Scientist: The target is a cupin type-2 domain-containing protein.

Target sequence: MAEHDKPVVTRKGEEAQNTGQSGGAVRVSGVSVQHTPATKIWFGKVFNEPGYRSLPHHHGEAETGGYVFTGKARIYFGENFSEYIDMSEGDFVFVPPFMPHVEANMSTTEELIWLTTRTPENIVVNLPEVEDSTLTGYVRVGTHVEAH

Starting minibinder: MLRELADEIERAVESGDVERARRLVERARALLPGVGDYKVKTRLMAFLFYASRALFYLERGDRELARRFIAYMEEMYEILREAIEEYRRRARR

Backbone model:
């Protein structure tokens, strides 16, 4: 009841970190069902250090809207991650439900920051058995973990 | 129709029949251009991703991983089936 009486602010630096993660793509929640009164949306920041990439993953039934706040990004997709699309600061991307992909920071010197929303929640399903050795030249962080 | 194709892919992978598995996966992939419905299309693409990975590991001789990706394919099939059923309900007017 009181939770819906007024707007709720998550202050910069107070974003929640206990959310789905995928390797070198570190997510923090600004708006989420765990952190705010929201019931249908997740909105957060995603950080990739210079040269870092995520592990192969998808977002289940969640639809993803991404915005490159700063930096230069690439999303690999398709069989063997042979396809990709590049984005730069100011670009928006839509990632469909269930699509396996890897996001990567194309810069070796600058951080990549995404502003990202997912509905209904930040669902992250890592795919540890998917071969990703063809994605060379990046820092691959992470283990074969049940990081749901 | 798709249930039968998924069954045949699984049987081909389980029996180690690389050539048959390849042909079946290509047959499944050929269904994609004819799919206009957003939910069906996105889920069919994911189904194909897992089927292709099963074939990939079968071709490398990794029967265990090939079976794991068949399991992923089967899980995705159930989600895809629900999307197809939903589409059919919308089209039944």
């Amino acid at each position: 009841m009181a939770e819906h009486d007024k707007p709720v602010v998550t202050r910069k630096g107070e974003e929640a970190q206990n959310t789905g993660q995928s390797g070198g793509a570190v997510r923090v929640s600004g708006v989420s069902v765990q952190h705010t009164p929201a019931t249908k949306i997740w909105f957060g920041k995603v950080f990739n250090e210079p040269g870092y990439r995520s592990l192969p993953h998808h977002h289940g039934e969640a639809e993803t809207g991404g915005y490159v706040f700063t930096g230069k990004a690439r999303i690999y997709f398709g069989e063997n991650f042979s396809e990709y699309i590049d984005m730069s600061e100011g670009d928006f991307v839509f990632v469909p439900p269930f699509m396996p992909h890897v996001e990567a920071n194309m810069s070796t010197t600058e951080e990549l920051i995404w502003l990202t929303t997912r509905t209904p929640e930040n669902i992250v399903v890592n795919l540890p058995e998917v071969e990703d050795s063809t994605l060379t030249g990046y820092v691959r962080v992470g283990t074969h973990v049940e990081a749901h | 129709m798709l249930r039968e194709l998924a069954d045949e892919i699984e049987r081909a992978v389980e029996s180690g029949d690389v050539e048959r598995a390849r042909r079946l996966v290509e047959r499944a992939r050929a269904l994609l251009p004819g799919v206009g419905d957003y939910k069906v299309k996105t889920r069919l693409m994911a189904f194909l991703f897992y089927a292709s990975r099963a074939l990939f590991y079968l071709e490398r001789g990794d029967r265990e991983l090939a079976r794991r990706f068949i399991a992923y394919m089967e899980e995705m099939y159930e989600i895809l089936r629900e999307a197809i059923e939903e589409y059919r309900r919308r089209a039944r007017r």

Colleague: All structures and outcomes here are computed predictions, not binding measurements.

Scientist: The binder's Arg29, in helix 2, forms a salt bridge with the target's Glu79. What's Arg29 to Met likely to do to predicted binding?

Colleague: Likely diminish it sharply. No reliable complex emerges, perhaps because neutral methionine cannot pair with the carboxylate.

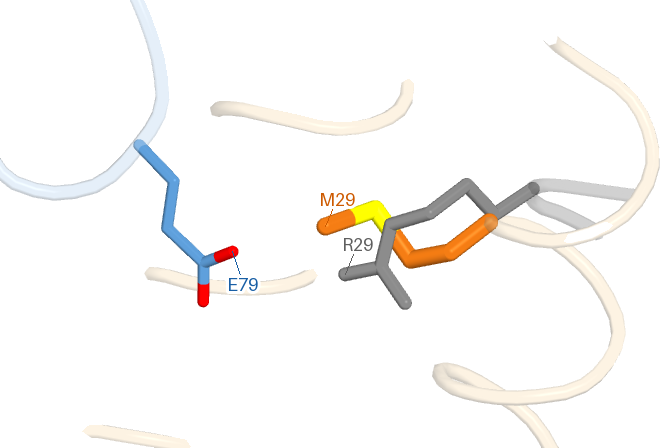
Arg29 to Met near Glu79, with the old side chain gray, the new one orange and target residues blue. The close-ups each come from a single predicted structure, whose polar contacts are dashed; the description keeps to bonds found in a majority of the models.

Scientist: The binder's Phe49, in helix 3, packs against the target's Glu79, Pro100 and Val130. Is a variant with Phe49 to Met and Arg29 to Asn predicted to bind weaker than the baseline, or stronger?

Colleague: Much weaker, most likely, with no dependable pose. It gives up both a charge and an aromatic ring, and their effects can't be separated.

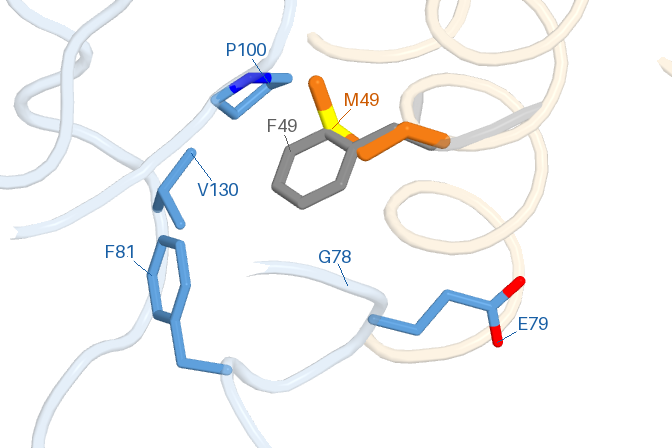
Phe49 to Met, overlaid on the earlier pose, with the target's Glu79, Pro100 and Val130.

Scientist: In the binder's helix 4, Tyr72 hydrogen-bonds to the target's Glu129. Is modelled binding gained or reduced with Tyr72 to Asp?

Colleague: Greatly reduced, in the prediction, and the docking becomes uncertain. Aspartate removes a broad ring and puts negative charge near an acidic loop, probably both unwelcome.

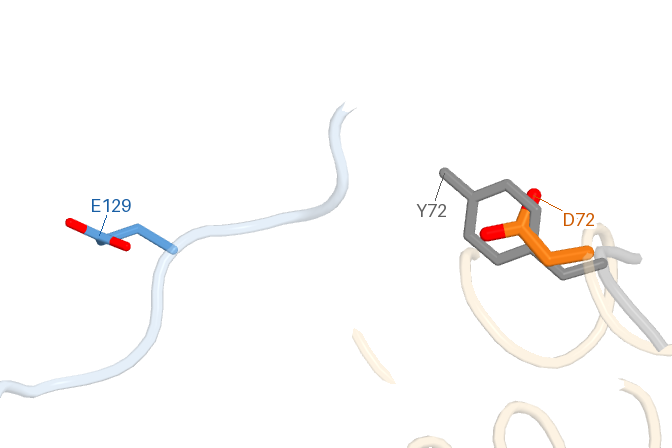
Tyr72 to Asp near the target's Glu129.

Scientist: Imagine changing only Arg29 to Gly, at the partner of the target's Glu79. How would computed affinity compare?

Colleague: Far lower predicted affinity, with no convincing placement. Glycine offers no salt bridge and may also loosen the helix.

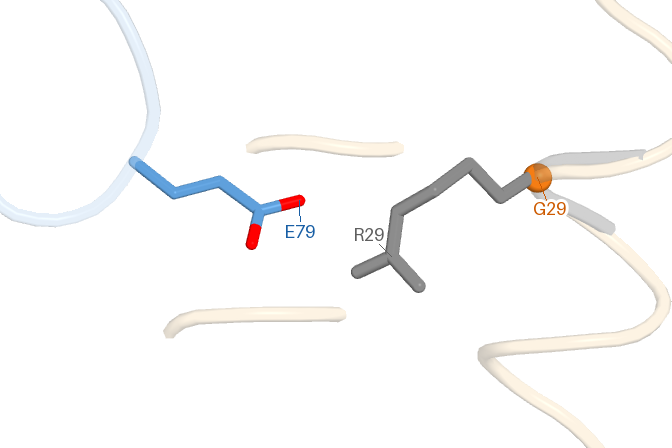
Arg29 to Gly, overlaid on the earlier pose, with the target's Glu79.

Scientist: The binder's Arg43, in helix 3, rests against the target's Phe98. What's Arg43 to Lys likely to do, together with Tyr72 to Val at the Glu129 contact?

Colleague: Likely diminish predicted binding severely, leaving no trustworthy pose. Lysine keeps the charge but lacks arginine's flat end, while valine has little of tyrosine's reach. Either could matter.

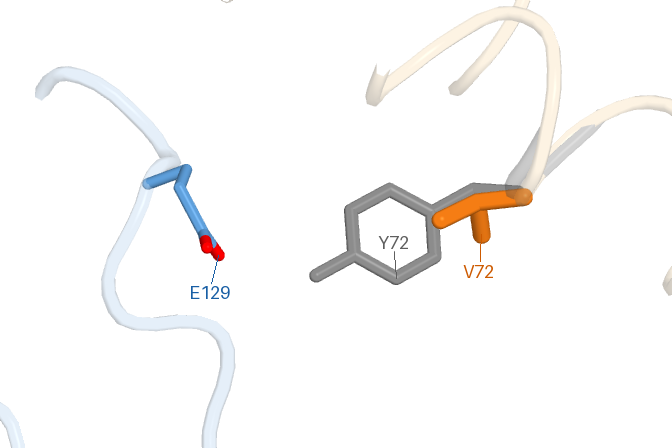
Tyr72 to Val, overlaid on the earlier pose, with the target's Glu129.

Scientist: In helix 3, the binder's Tyr50 hydrogen-bonds to the target's His58, and Tyr57 to the backbone of its Glu129 and Glu131. Would a variant with Tyr50 to Val and Tyr57 to Arg be expected to bind weaker or stronger?

Colleague: Much weaker, most likely; the modelled complex is poorly defined. Valine cannot replace the hydrogen bond, and arginine near the acidic loop evidently doesn't rescue the pair.

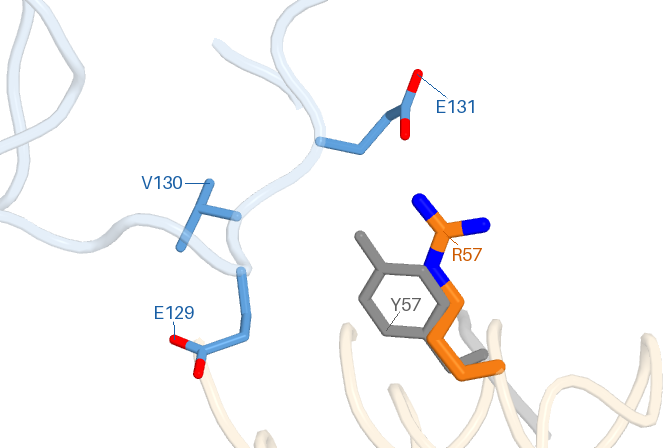
Tyr57 to Arg, overlaid on the earlier pose, with the target's Glu129, Val130 and Glu131.

Scientist: Ile79, in the binder's helix 4, touches the target's Phe98. Is computed binding gained or reduced with Ile79 to Val plus Arg29 to Phe, opposite the target's Glu79?

Colleague: Predicted binding falls steeply, without a settled pose. Losing Arg29 could suffice, judging by the single substitutions, so valine's effect stays unknown.

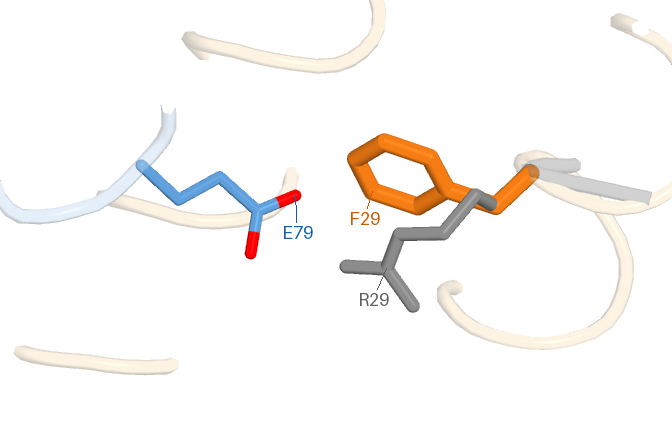
Arg29 to Phe, overlaid on the earlier pose, with the target's Glu79.

Scientist: Met76, in the binder's helix 4, also lies against the target's Phe98. With only Met76 to Lys, how would modelled affinity compare?

Colleague: Far lower, by the prediction, and no reliable arrangement appears. Burying a charged amine against that ring is probably costly.

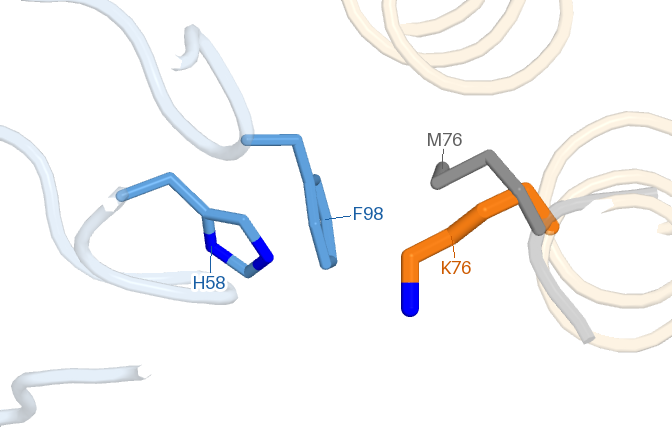
Met76 to Lys near the target's His58 and Phe98.

Scientist: The binder's Ala46, in helix 3, meets the target's Phe98 too. What's Ala46 to Gln likely to do, along with Phe49 to Leu at the Pro100 contact?

Colleague: Likely diminish predicted binding greatly, with the docking left uncertain. Glutamine may crowd a spot sized for a methyl group, or leucine may poorly replace the ring.

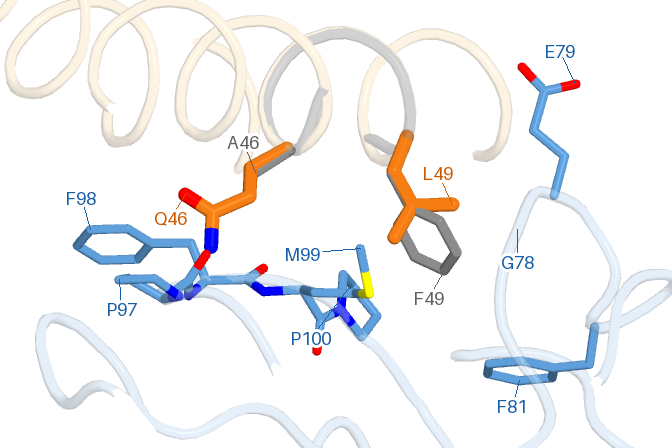
Ala46 to Gln and Phe49 to Leu, overlaid on the earlier pose, with target residues including Phe98 and Pro100.

Scientist: Is a variant with Met76 to Trp, against the target's Phe98, predicted to bind weaker or stronger?

Colleague: Much weaker, most likely, with no credible pose. Taken with lysine, this suggests the site needs a side chain both nonpolar and slender.

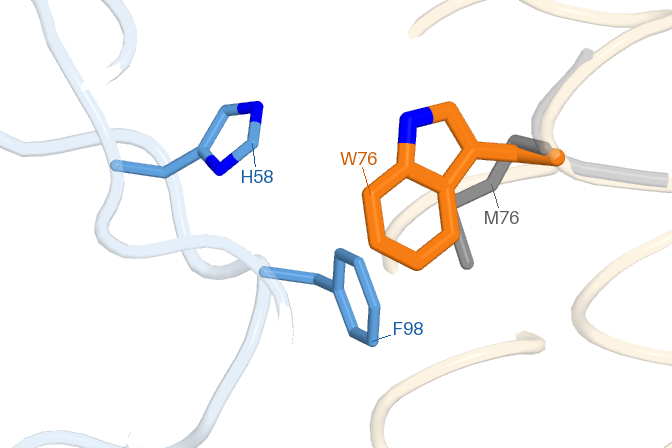
Met76 to Trp, overlaid on the earlier pose, with the target's His58 and Phe98.

Scientist: The binder's Phe69, in helix 4, packs against the target's Glu129 and Val130. Is modelled binding gained or reduced with Phe69 to Tyr?

Colleague: Gained, according to the prediction, and this variant becomes the baseline. Tyr69 lies on the target's Pro128 instead. The binder's Tyr50 picks up the target's Leu127, and Arg53 hydrogen-bonds to its Asn80. The binder's Phe49 trades the target's Glu79 and Val130 for Phe81, while Tyr38 leaves the target's Phe94. The hydroxyl shows no hydrogen bond to the target, so the benefit may come from this reseating.

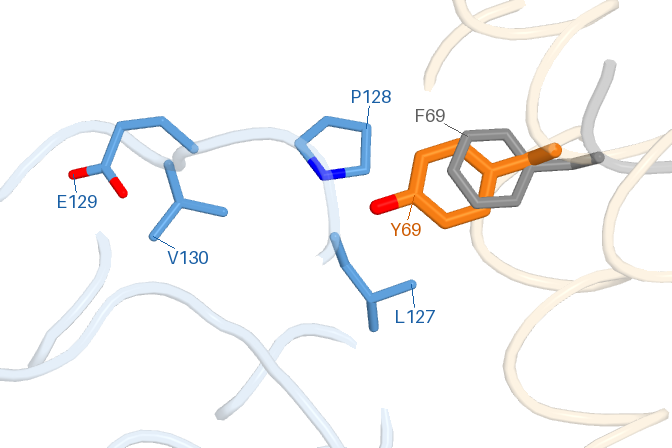
Phe69 to Tyr beside the target's Leu127, Pro128, Glu129 and Val130.

Scientist: The binder's Ala28, in helix 2, has no lasting target contact, and Phe56, in helix 3, only grazes the target's Asn80. How would computed affinity compare with Ala28 to Ile and Phe56 to His?

Colleague: Higher predicted affinity, so both substitutions join the baseline. His56 packs against Asn80, while Ile28 still makes no steady contact. The binder's Arg43 gains a salt bridge to the target's Glu61, and Leu48 meets its Glu79. A polar ring may suit asparagine, and isoleucine may brace the helices, but neither can be credited alone.

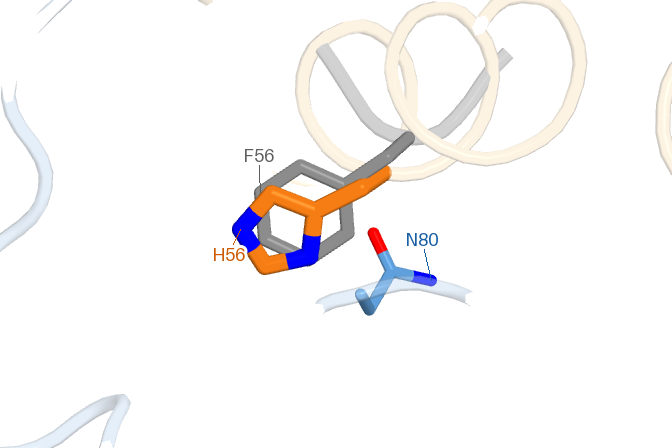
Phe56 to His beside the target's Asn80.

Scientist: Val25, in the binder's helix 2, just brushes the target's Glu79. What's Val25 to Ala likely to do?

Colleague: Likely diminish predicted binding. Alanine loses that touch, the binder's Arg29 and Leu48 stop packing on Glu79, and the bridge from Arg43 to the target's Glu61 disappears. Valine may hold its neighbors in position.

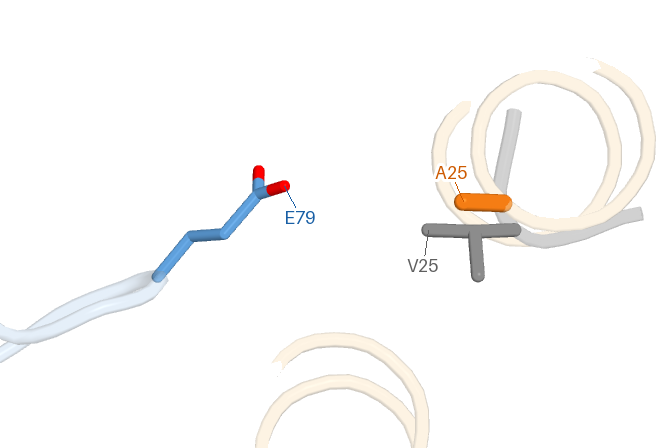
Val25 to Ala near the target's Glu79.

Scientist: The binder's Phe49 now packs on the target's Gly78, Phe81 and Pro100, and Ala46 on its Phe98. Would a variant with Ala46 to Ile and Phe49 to Leu be expected to bind weaker or stronger?

Colleague: Much weaker, most likely, and no dependable complex forms in the model. Crowding at position 46 is again plausible, but so is the missing ring.

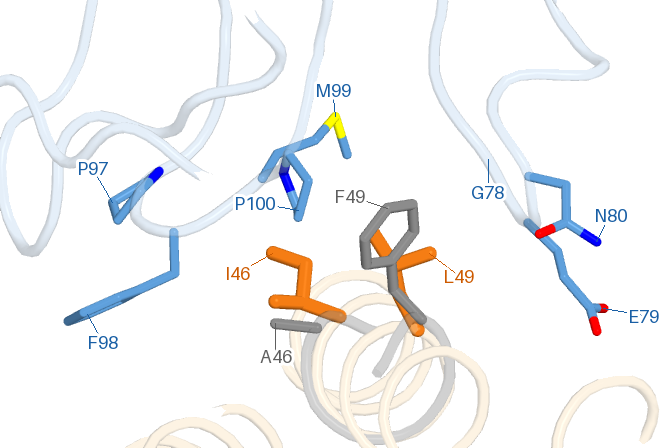
Ala46 to Ile and Phe49 to Leu with target residues including Gly78, Phe98 and Pro100.

Scientist: Is computed binding gained or reduced with Phe49 to Leu plus His56 to Gln, where histidine touches the target's Asn80?

Colleague: Greatly reduced, the prediction says. Leu49 keeps the target's Phe81 and Pro100 but loses Gly78, and Gln56 hydrogen-bonds to Asn80. The binder's Ala46 shifts from the target's Phe98 to Pro100, and Thr42 meets its Pro96. The binder's Arg43 loses its salt bridge, and Arg53 its packing on Asn80. Every variant replacing Phe49 fares badly, suggesting the ring matters, though it is never changed alone.

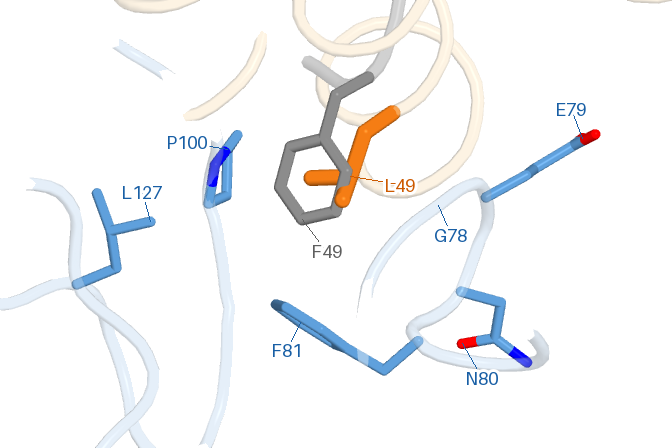
Phe49 to Leu with target residues including Gly78, Phe81 and Pro100.

Scientist: The binder's Tyr72 now rests on the target's Leu127 and Pro128. With only Tyr72 to Phe, how would modelled affinity compare?

Colleague: Comparable predicted affinity, so the baseline stays. Phenylalanine keeps both contacts. In this pose the ring seems to do the work, which also fits the poor showing of the aspartate and valine variants.

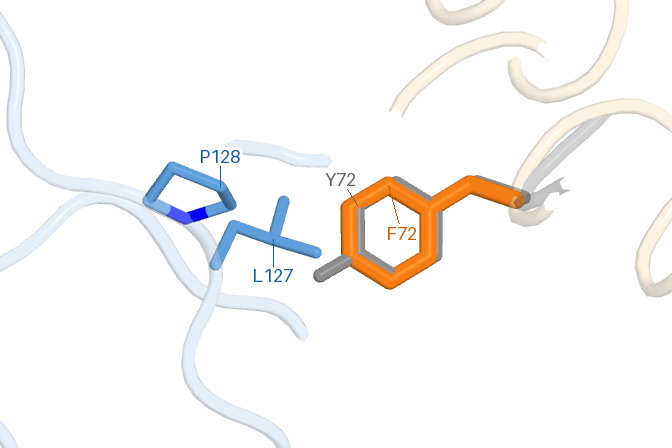
Tyr72 to Phe beside the target's Leu127 and Pro128.

Scientist: Leu65, in the binder's helix 4, touches the target's Pro128. What's Leu65 to Phe likely to do?

Colleague: Likely next to nothing, and leucine stays. Phenylalanine also packs on Pro128, so either hydrophobic shape seems adequate. The bridge from the binder's Arg43 to the target's Glu61 goes, without evident cost.

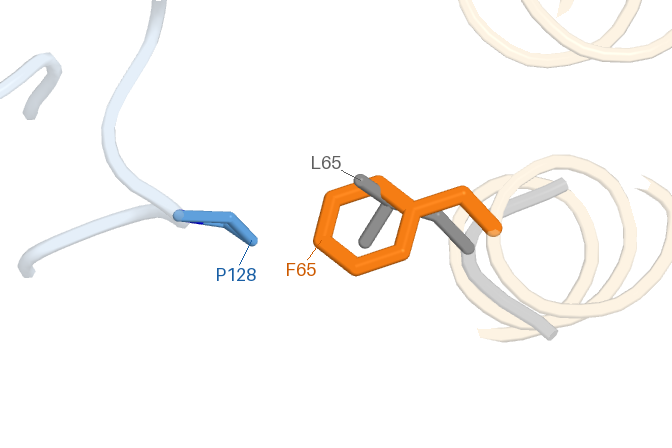
Leu65 to Phe beside the target's Pro128.

Scientist: In the baseline, Arg43 has that bridge and packs on the target's Phe98. Is the Arg43 to Ala variant predicted to bind weaker or stronger?

Colleague: Much weaker, most likely. Alanine makes neither contact. The binder's Ser52 loses its hydrogen bond to the target's Glu79, and Arg53 and His56 stop packing on its Asn80, although Tyr38 regains the target's Phe94. Since the bridge seemed dispensable in the previous variant, packing on Phe98 may be arginine's larger contribution.

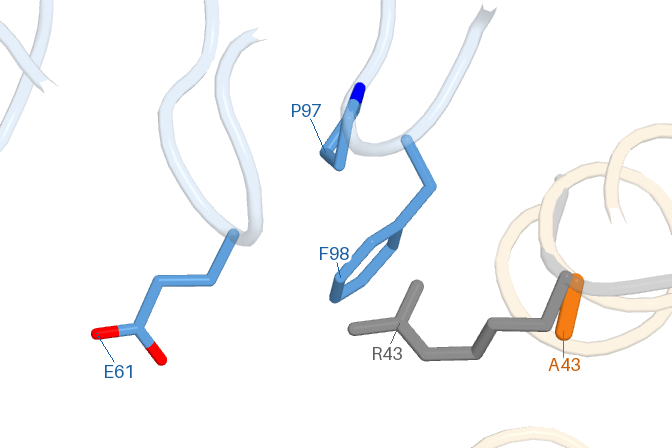
Arg43 to Ala near the target's Glu61, Pro97 and Phe98.

Scientist: Which design comes out best?

Colleague: The one carrying Ala28 to Ile, Phe56 to His and Phe69 to Tyr, predicted to bind far better than the start.

Final sequence: MLRELADEIERAVESGDVERARRLVERIRALLPGVGDYKVKTRLMAFLFYASRALHYLERGDRELARRYIAYMEEMYEILREAIEEYRRRARR

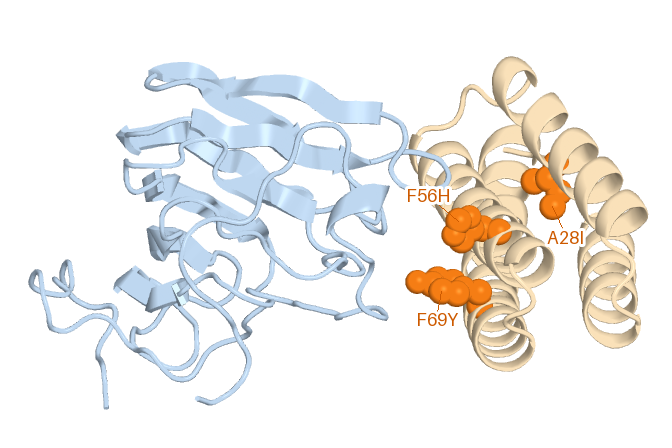
The final complex, target pale blue and binder pale orange, with side chains that differ from the start as orange spheres.

Scientist: What does this target want from a binder?

Colleague: The predictions favor close packing around its Phe98, from the binder's Arg43, small Ala46, slender Met76 and Ile79. The target's Glu79 wants Arg29's positive charge, apparently supported by Val25, and its Gly78, Phe81 and Pro100 seem to suit Phe49's ring. Along the target's Leu127 and Pro128, the predictions favor tyrosine at binder position 69, an aromatic at 72 and leucine or phenylalanine at 65. Keep the binder's Tyr50 toward the target's His58, and Arg53 and His56 toward its Asn80, with His56 supported only alongside Ile28. Avoid neutral replacements for Arg29, trimming Val25 or Arg43, charge or bulk at 76, and aspartate at 72. Enlarging Ala46 or replacing Phe49 also looks risky, though that evidence comes only from paired substitutions.